# Fitting a minibinder to an HrcA domain

A phenylalanine on one of the target's helices touches both contacting helices of the starting binder, amid a largely hydrophobic site with acidic edges. The target is a bacterial heat-inducible transcription repressor HrcA C-terminal domain-containing protein.

Target sequence: MNDKEQKTLKEIIELYIKTARPVGSKILSENRKFAVSSATIRNIMLELERTSYITQPHTSAGRIPTIDGYRFYLDNLLSIKPPSAQEQQELKKAYKKDLRELAKLLAVKTNLVTIVGFGPHDLYFTGLFNLFSQPEFEDYKMVLSISQVVDSLEKAIADIYQSVTGPAVLLGDQNPFSEFCSVVVTLLSNRKGELLAVLGPVRMDYNRVLGLLEGVDKIT

Starting binder: MKELSDEELDEFFEEAIKDRDLAKEYLRQVSLIAEKGDVKKARKRILEFLKAYAKYLEKKNSQ

Folding the sequences together gives this model.
């Protein structure tokens, strides 16, 4: 994938993360970051679609990222956003008080679900109501998928404990929860193998979530 | 925002499964149960609610 294709894929993904709306070439051509014609953008989008990094969700729609598109983004195109100094202090205060308080703080900052694992028998999760702000919750299949997550939480967390050795993004079918979701997870290095995870739709703001989890890792 | 009792949540359930904003509030109220330490009760209410809400959405989309 050449430089122009990578920049275009990155912009498509980041616009889709922000808007939940399929991305058209017109919106990309109006972006000041691109010094290329709209015809060139259309040709790049055709190539990204031909190579399965983006797809058309239905006739006459713009394009949305595929799982392969997100995987390439996670491997090559991230711009991780560290927490501000104030946010870092808030994370530190919550962490030292109680990991459940840290989970609540992260659920607020991400607008997603957070999970803390203290071991195979002791889990805390919060923020499920945040998902009702997400456009994906107009789809009953997403709601059913989340209900399955809640129903099998301990098994899914135990699977993560066995397979994860450090910070990871478990994209779509790579996670034990749901193919319609992603999980960003870390093990707390200075504790007894406690686990912190953020769960949300595949359209998650990975730069923000990873930045916050890196901020937590620096405390430990 | 006032914390709802179990009886008030049971009454709220029927309205909340029909309205996305109320669904969000129902689940926020249930999260308070988990914060008080009764994670099993909260989890049971969440599961029942999500299944009912998904059924409502499925009917809406098929009409």
């Amino acid at each position: 994938m050449n430089d122009k294709e990578q920049k275009t894929l990155k912009e498509i993904i980041e616009l889709y993360i922000k808007t939940a709306r399929p991305v058209g070439s017109k919106i990309l051509s109006e972006n000041r970051k691109f010094a290329v014609s709209s015809a060139t953008i259309r040709n790049i989008m055709l190539e990204l679609e031909r190579t399965s990094y983006i797809t058309q969700p239905h006739t006459s729609a713009g394009r949305i990222p595929t799982i392969d598109g997100y995987r390439f983004y996670l491997d090559n195109l991230l711009s991780i956003k560290p927490p501000s100094a104030q946010e870092q202090q808030e994370l530190k205060k919550a962490y030292k008080k109680d990991l459940r308080e840290l989970a609540k703080l992260l659920a607020v900052k991400t607008n997603l679900v957070t999970i803390v694992g203290f071991g195979p028998h002791d889990l805390y999760f919060t923020g499920l109501f945040n998902l009702f702000s997400q456009p994906e919750f107009e789809d009953y299949k997403m709601v059913l998928s989340i209900s399955q997550v809640v129903d099998s939480l301990e098994k899914a967390i135990a699977d993560i404990y066995q397979s994860v050795t450090g910070p990871a993004v478990l994209l779509g079918d790579q996670n034990p929860f749901s193919e319609f979701c992603s999980v960003v997870v870390t093990l707390l290095s200075n504790r007894k193998g406690e686990l912190l995870a953020v769960l949300g739709p595949v359209r998650m703001d990975y730069n923000r979530v990873l930045g916050l989890l890196e901020g937590v890792d620096k405390i430990t | 925002m006032k914390e709802l009792s179990d009886e008030e949540l049971d009454e709220f359930f029927e309205e909340a499964i029909k309205d996305r904003d109320l669904a969000k509030e129902y689940l926020r109220q249930v999260s308070l149960i988990a914060e008080k330490g009764d994670v099993k009760k909260a989890r049971k209410r969440i599961l029942e609610f999500l299944k009912a809400y998904a059924k409502y959405l499925e009917k809406k989309n098929s009409q």

That phenylalanine is F132. Residues numbered above 100 are the target's, and the rest belong to helices 2 and 3 of the 63-residue binder. Every structure and effect on binding here is computed, not measured. Each mutant is compared with the template, the best design so far.

## 1. Positions 43 and 58

Q: Binder R43 hydrogen-bonds to the target backbone at V150 and D151 and salt-bridges E154, while E58 rests on Y140. What follows from R to H at position 43 and E to V at position 58?

A: Predicted affinity barely moves, so the template stays. H43 trades the polar links for contact with F125, and V58 still meets Y140. Gains and losses may cancel.

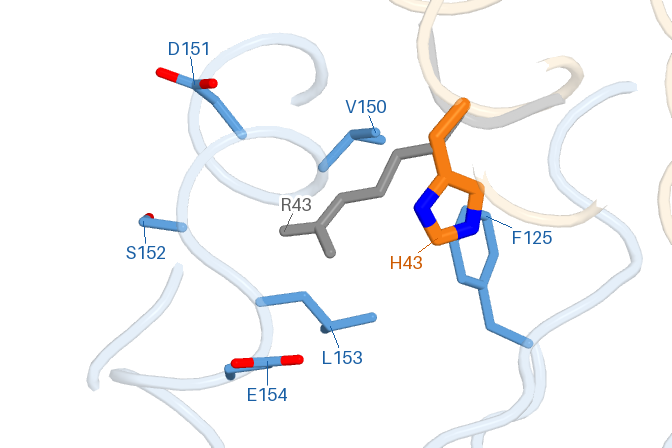
R to H at position 43, old side chain gray and new orange, with target residues including F125, V150 and E154 in blue. The close-ups each come from a single predicted structure, whose polar contacts are dashed; the text follows the consensus of the predictions, so the two can differ.

## 2. Positions 20, 27, 43 and 53

Q: R20 bonds to the target's E138 and nearby backbone, L27 touches L128, F129 and F132, R43 pairs with E154, and Y53 covers F132 and V143. How does a mutant fare with R to I at position 20, L to W at 27, R to Q at 43 and Y to V at 53?

A: It is far less likely to bind, by the model, and is dropped. No reliable complex emerges, and no single substitution can be blamed.

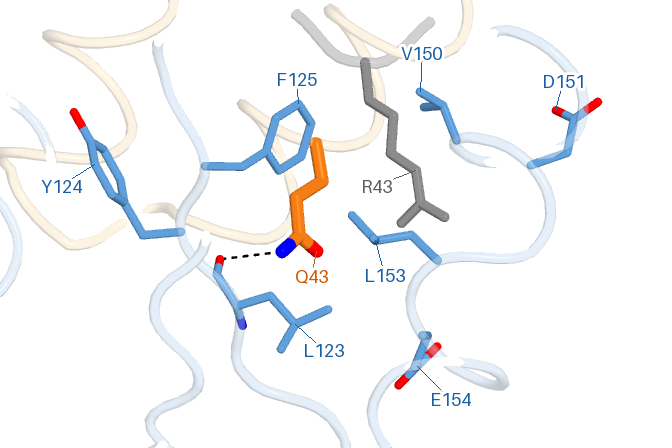
R to Q at position 43, near target F125, V150 and E154.

## 3. Positions 20, 35, 49 and 53

Q: R20, F49 and Y53 surround the target's F132, and E35 touches K104. What about R to M at position 20, E to M at 35, F to Y at 49 and Y to F at 53?

A: This mutant falls far behind in the prediction, with no dependable placement. Disturbing three neighbors of F132 together may be too much.

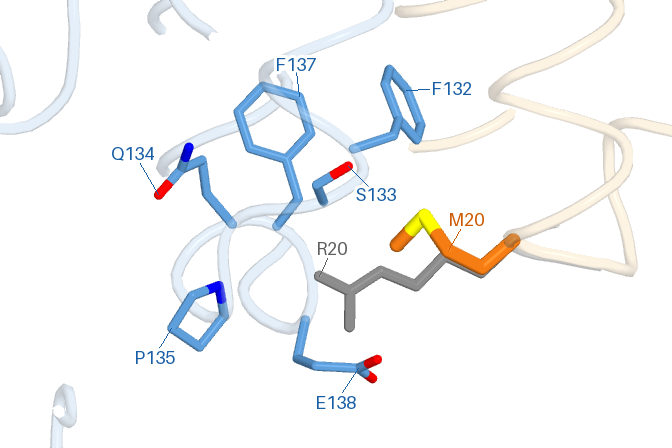
R to M at position 20, overlaid on the earlier pose beside target F132 and E138.

## 4. Positions 20 and 53

Q: R20 supplies the salt bridge to target E138, and Y53 lies against F132 and V143. What do R to Q at position 20 and Y to H at 53 do?

A: They are expected to reduce affinity sharply, and the template stands. The binding mode is again uncertain. Mutants 2 to 4 all alter both positions, so their effects cannot be separated.

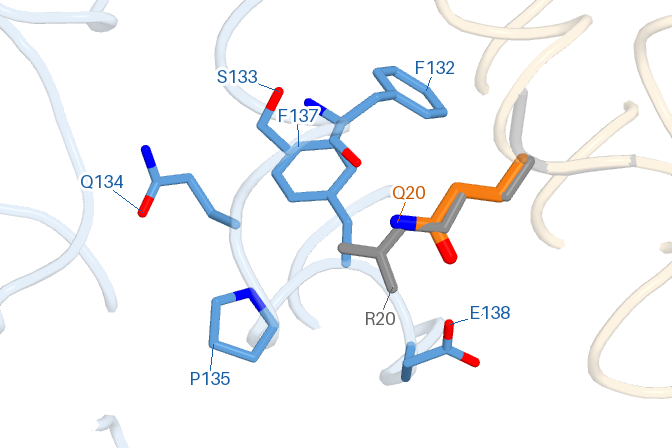
R to Q at position 20, overlaid on the earlier pose near target F132, Q134 and E138.

## 5. Position 43

Q: R43 reaches the target's V150, D151 and E154. What does R to Q at position 43 do alone?

A: The mutant is predicted to bind much more tightly and becomes the template. Q43 hydrogen-bonds to E154 and the V150 backbone, and both it and binder V39 now touch F125. Glutamine probably suits this spot by combining polar bonds with ring contact, whereas histidine offered only the latter. Mutant 2's loss thus likely arose from its other substitutions.

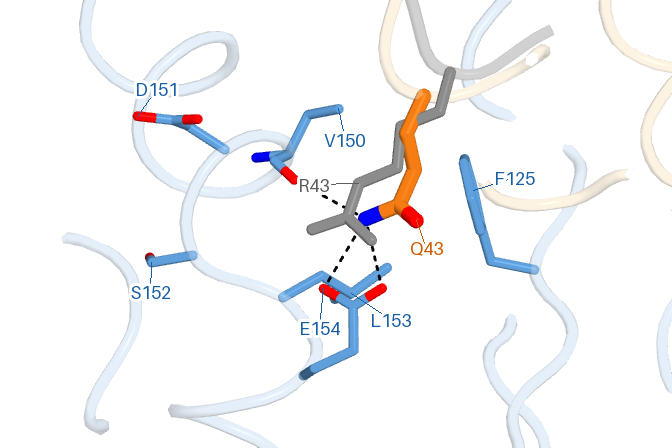
R to Q at position 43, with target F125, V150, D151 and E154.

## 6. Positions 39 and 46

Q: Both in helix 3, V39 touches target F125, and I46 touches F125, L128 and V150. How do V to M at position 39 and I to T at 46 compare?

A: The pair comes out ahead in the prediction and is carried forward. M39 adds Y124, while T46 keeps only V150. Methionine's longer reach along the target strand may help, though neither substitution is tested alone.

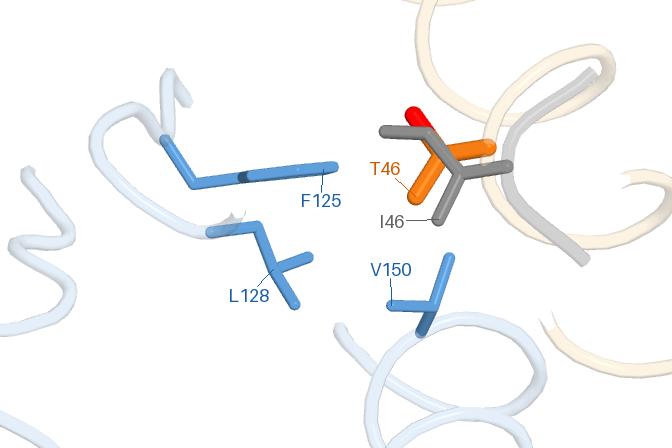
I to T at position 46, beside target F125, L128 and V150.

## 7. Positions 20, 23, 28 and 61

Q: R20 bonds to target E138 and the backbone of F132 and Q134, A23 meets F132, R28 meets F129, and N61 grazes E138 and Y140. What results from R to P at position 20, A to G at 23, R to E at 28 and N to Q at 61?

A: Together they are expected to enhance affinity, giving a new template. P20 rests on F132, G23 scarcely reaches it, and E28 keeps F129. The longer Q61 hydrogen-bonds to the E138 backbone, and M39 gains L123. Credit cannot be divided, but R20's bonds prove dispensable here, hinting that replacing Y53 hurt mutants 2 to 4.

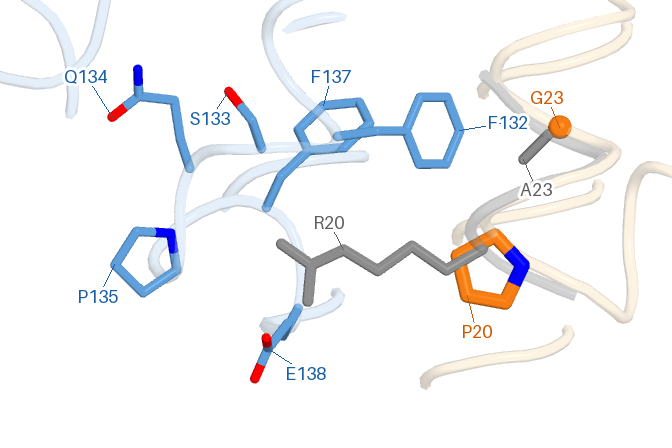
R to P at position 20 and A to G at 23, near target F132 and E138.

## 8. Positions 50 and 58

Q: L50 sits against the target's V143, I146 and S147, and E58 against Y140. What happens with L to V at position 50 and E to Q at 58?

A: Predicted binding is much weaker, and both are discarded. Each keeps its partners, so the contacts explain little. The shorter valine may underfill this hydrophobic patch.

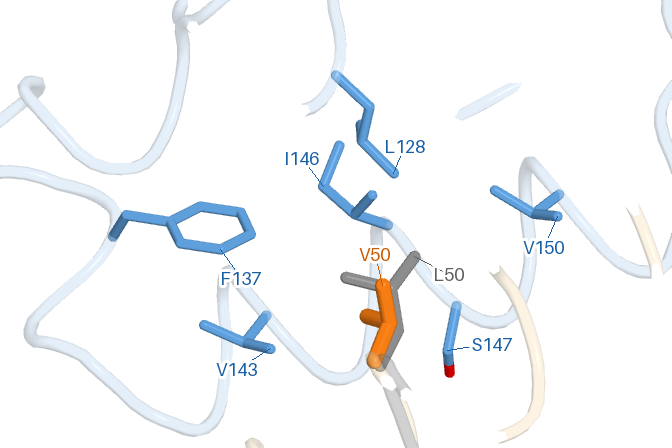
L to V at position 50, facing target V143, I146 and S147.

## 9. Position 27

Q: From helix 2, L27 contacts target L128, F129 and F132. How does L to F at position 27 fare?

A: The mutant is less likely to bind, by the model, so leucine stays. F27 meets the same three residues, but its bulky ring may fit less comfortably among them.

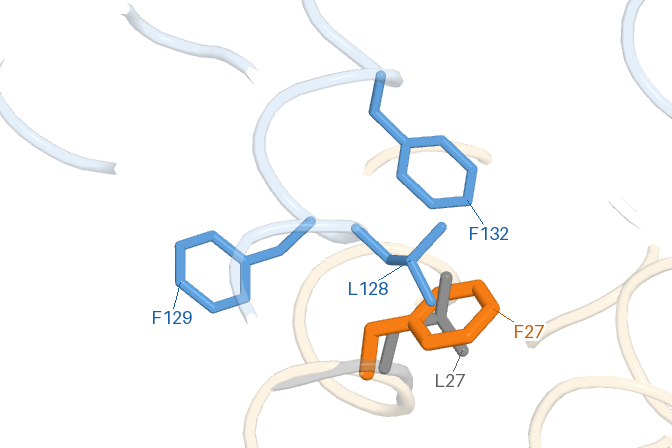
L to F at position 27, among target L128, F129 and F132.

## 10. Positions 27, 39, 50 and 58

Q: L27 meets the target's L128, F129 and F132, M39 spans L123 to F125, L50 meets V143, I146 and S147, and E58 meets Y140. What of L to M at position 27, M to Q at 39, L to E at 50 and E to W at 58?

A: The set lands far behind in the prediction and is not kept. No trustworthy pose results. Burying a charge at 50 is one plausible cause.

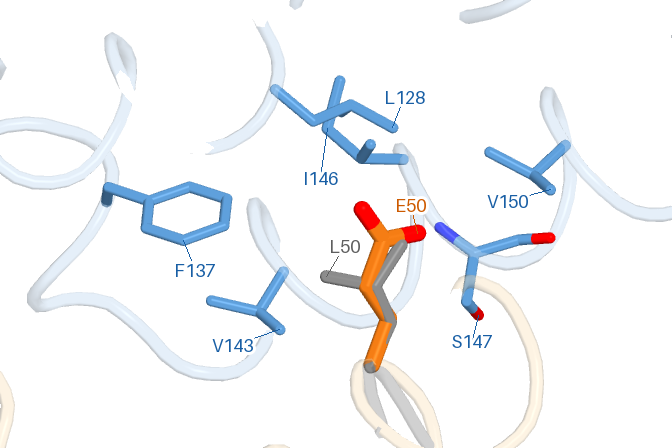
L to E at position 50, overlaid on the earlier pose by target V143 and I146.

## 11. Position 27

Q: L27 still nestles among target L128, F129 and F132. What does L to I at position 27 change?

A: Expected affinity is about the same, and the template holds. I27 retains all three partners, suggesting that an aliphatic side chain of leucine's size is enough.

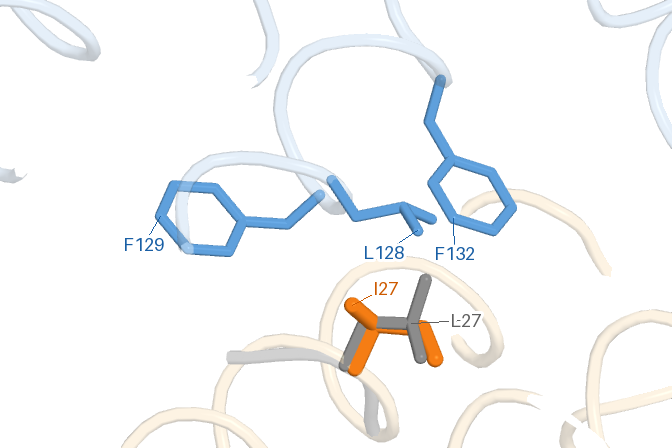
L to I at position 27, with target L128, F129 and F132.

## 12. Positions 50 and 54

Q: L50 touches target V143, I146 and S147, and A54 lies against V143 and L144. What follows from L to F at position 50 and A to P at 54?

A: This mutant is predicted to bind far more weakly and is set aside. The model cannot place it reliably. Proline could kink helix 3, and phenylalanine could crowd the interface.

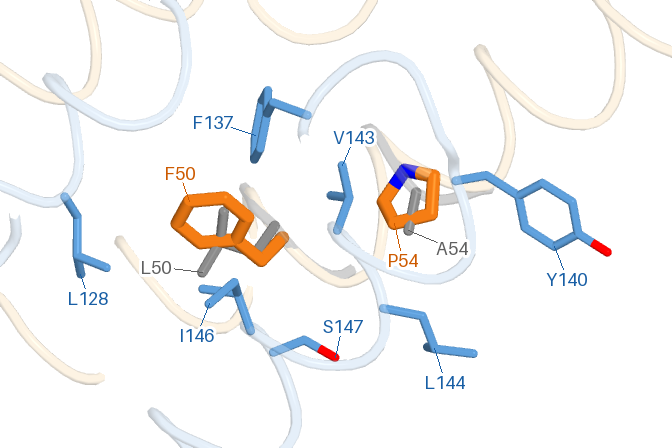
L to F at position 50 and A to P at 54, opposite target V143, L144 and I146.

## 13. Positions 28 and 51

Q: E28 leans on target F129, and K51 just brushes S147. What do E to V at position 28 and K to R at 51 bring?

A: The prediction is essentially level, so neither is adopted. V28 keeps F129, and R51 forms a salt bridge with D151. Competition from water may make that pairing worth little.

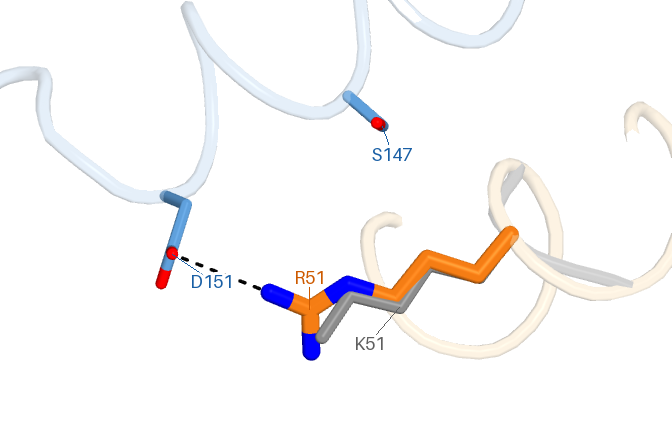
K to R at position 51, near target S147 and D151.

## 14. Positions 35 and 47

Q: E35 salt-bridges target K104, and L47 touches S147 and D151. How do E to S at position 35 and L to I at 47 fare?

A: By the model, binding is about equally likely, and the template remains. S35 hydrogen-bonds to K104, while I47 swaps S147 for V150. Comparable contacts seem to replace those lost.

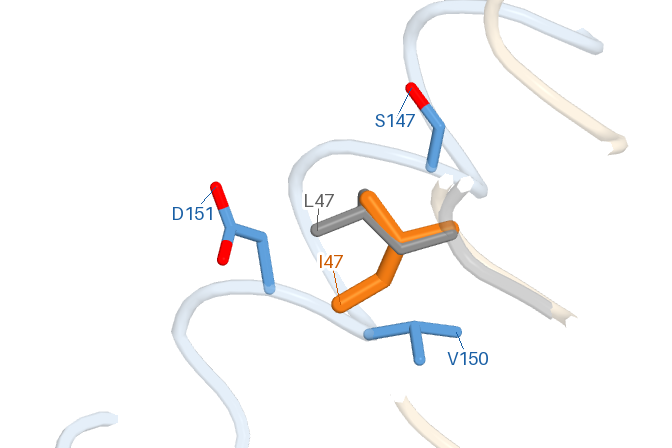
L to I at position 47, beside target S147, V150 and D151.

## 15. Position 28

Q: Binder E28 touches only F129 on the target. What does E to M at position 28 do?

A: It leaves predicted affinity much as it was and is not retained. M28 also touches F129, as arginine, glutamate and valine do, suggesting a tolerant position.

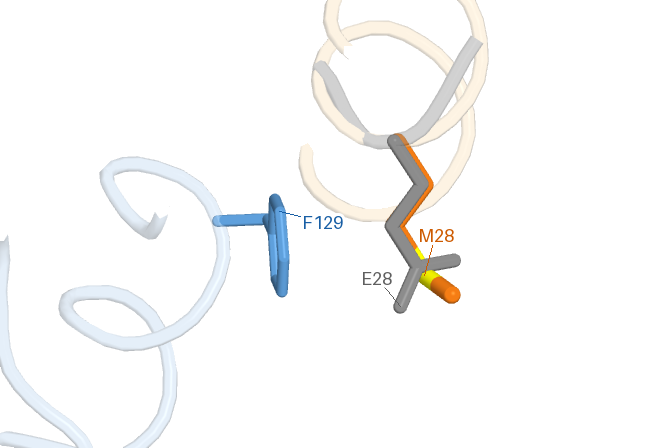
E to M at position 28, next to target F129.

## What the target wants

The best design is mutant 7, which includes the substitutions of mutants 5 and 6. It comes out far ahead of the start in the prediction, with a confidently modelled interface.

Final binder: MKELSDEELDEFFEEAIKDPDLGKEYLEQVSLIAEKGDMKKAQKRTLEFLKAYAKYLEKKQSQ

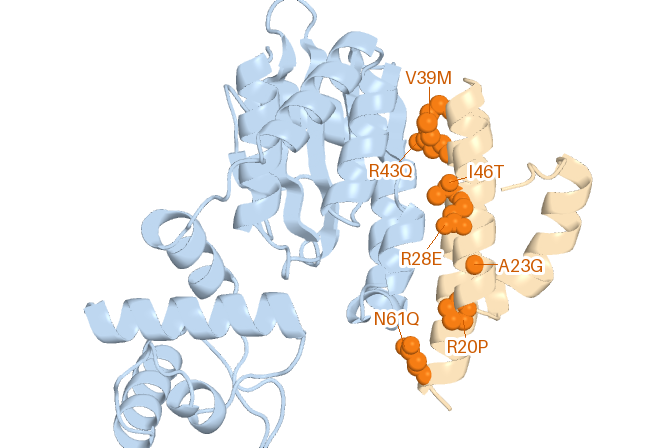
The final complex, target pale blue and binder pale orange, with side chains that differ from the start as orange spheres.

The predictions favor glutamine at binder position 43, linking the target's F125, V150 and E154, and leucine or isoleucine at 27, against L128, F129 and F132. On evidence from combined substitutions, they also favor M39 with T46 near the target strand, and keeping L50, Y53 and A54 around target V143. P20, G23, E28 and Q61 help as a group. Position 28 accepts varied side chains, and the salt bridges from 20, 35 and 51 appear optional.

Avoid phenylalanine at 27 and, more tentatively, a smaller, bulkier or charged residue at 50, replacement of Y53, or proline at 54.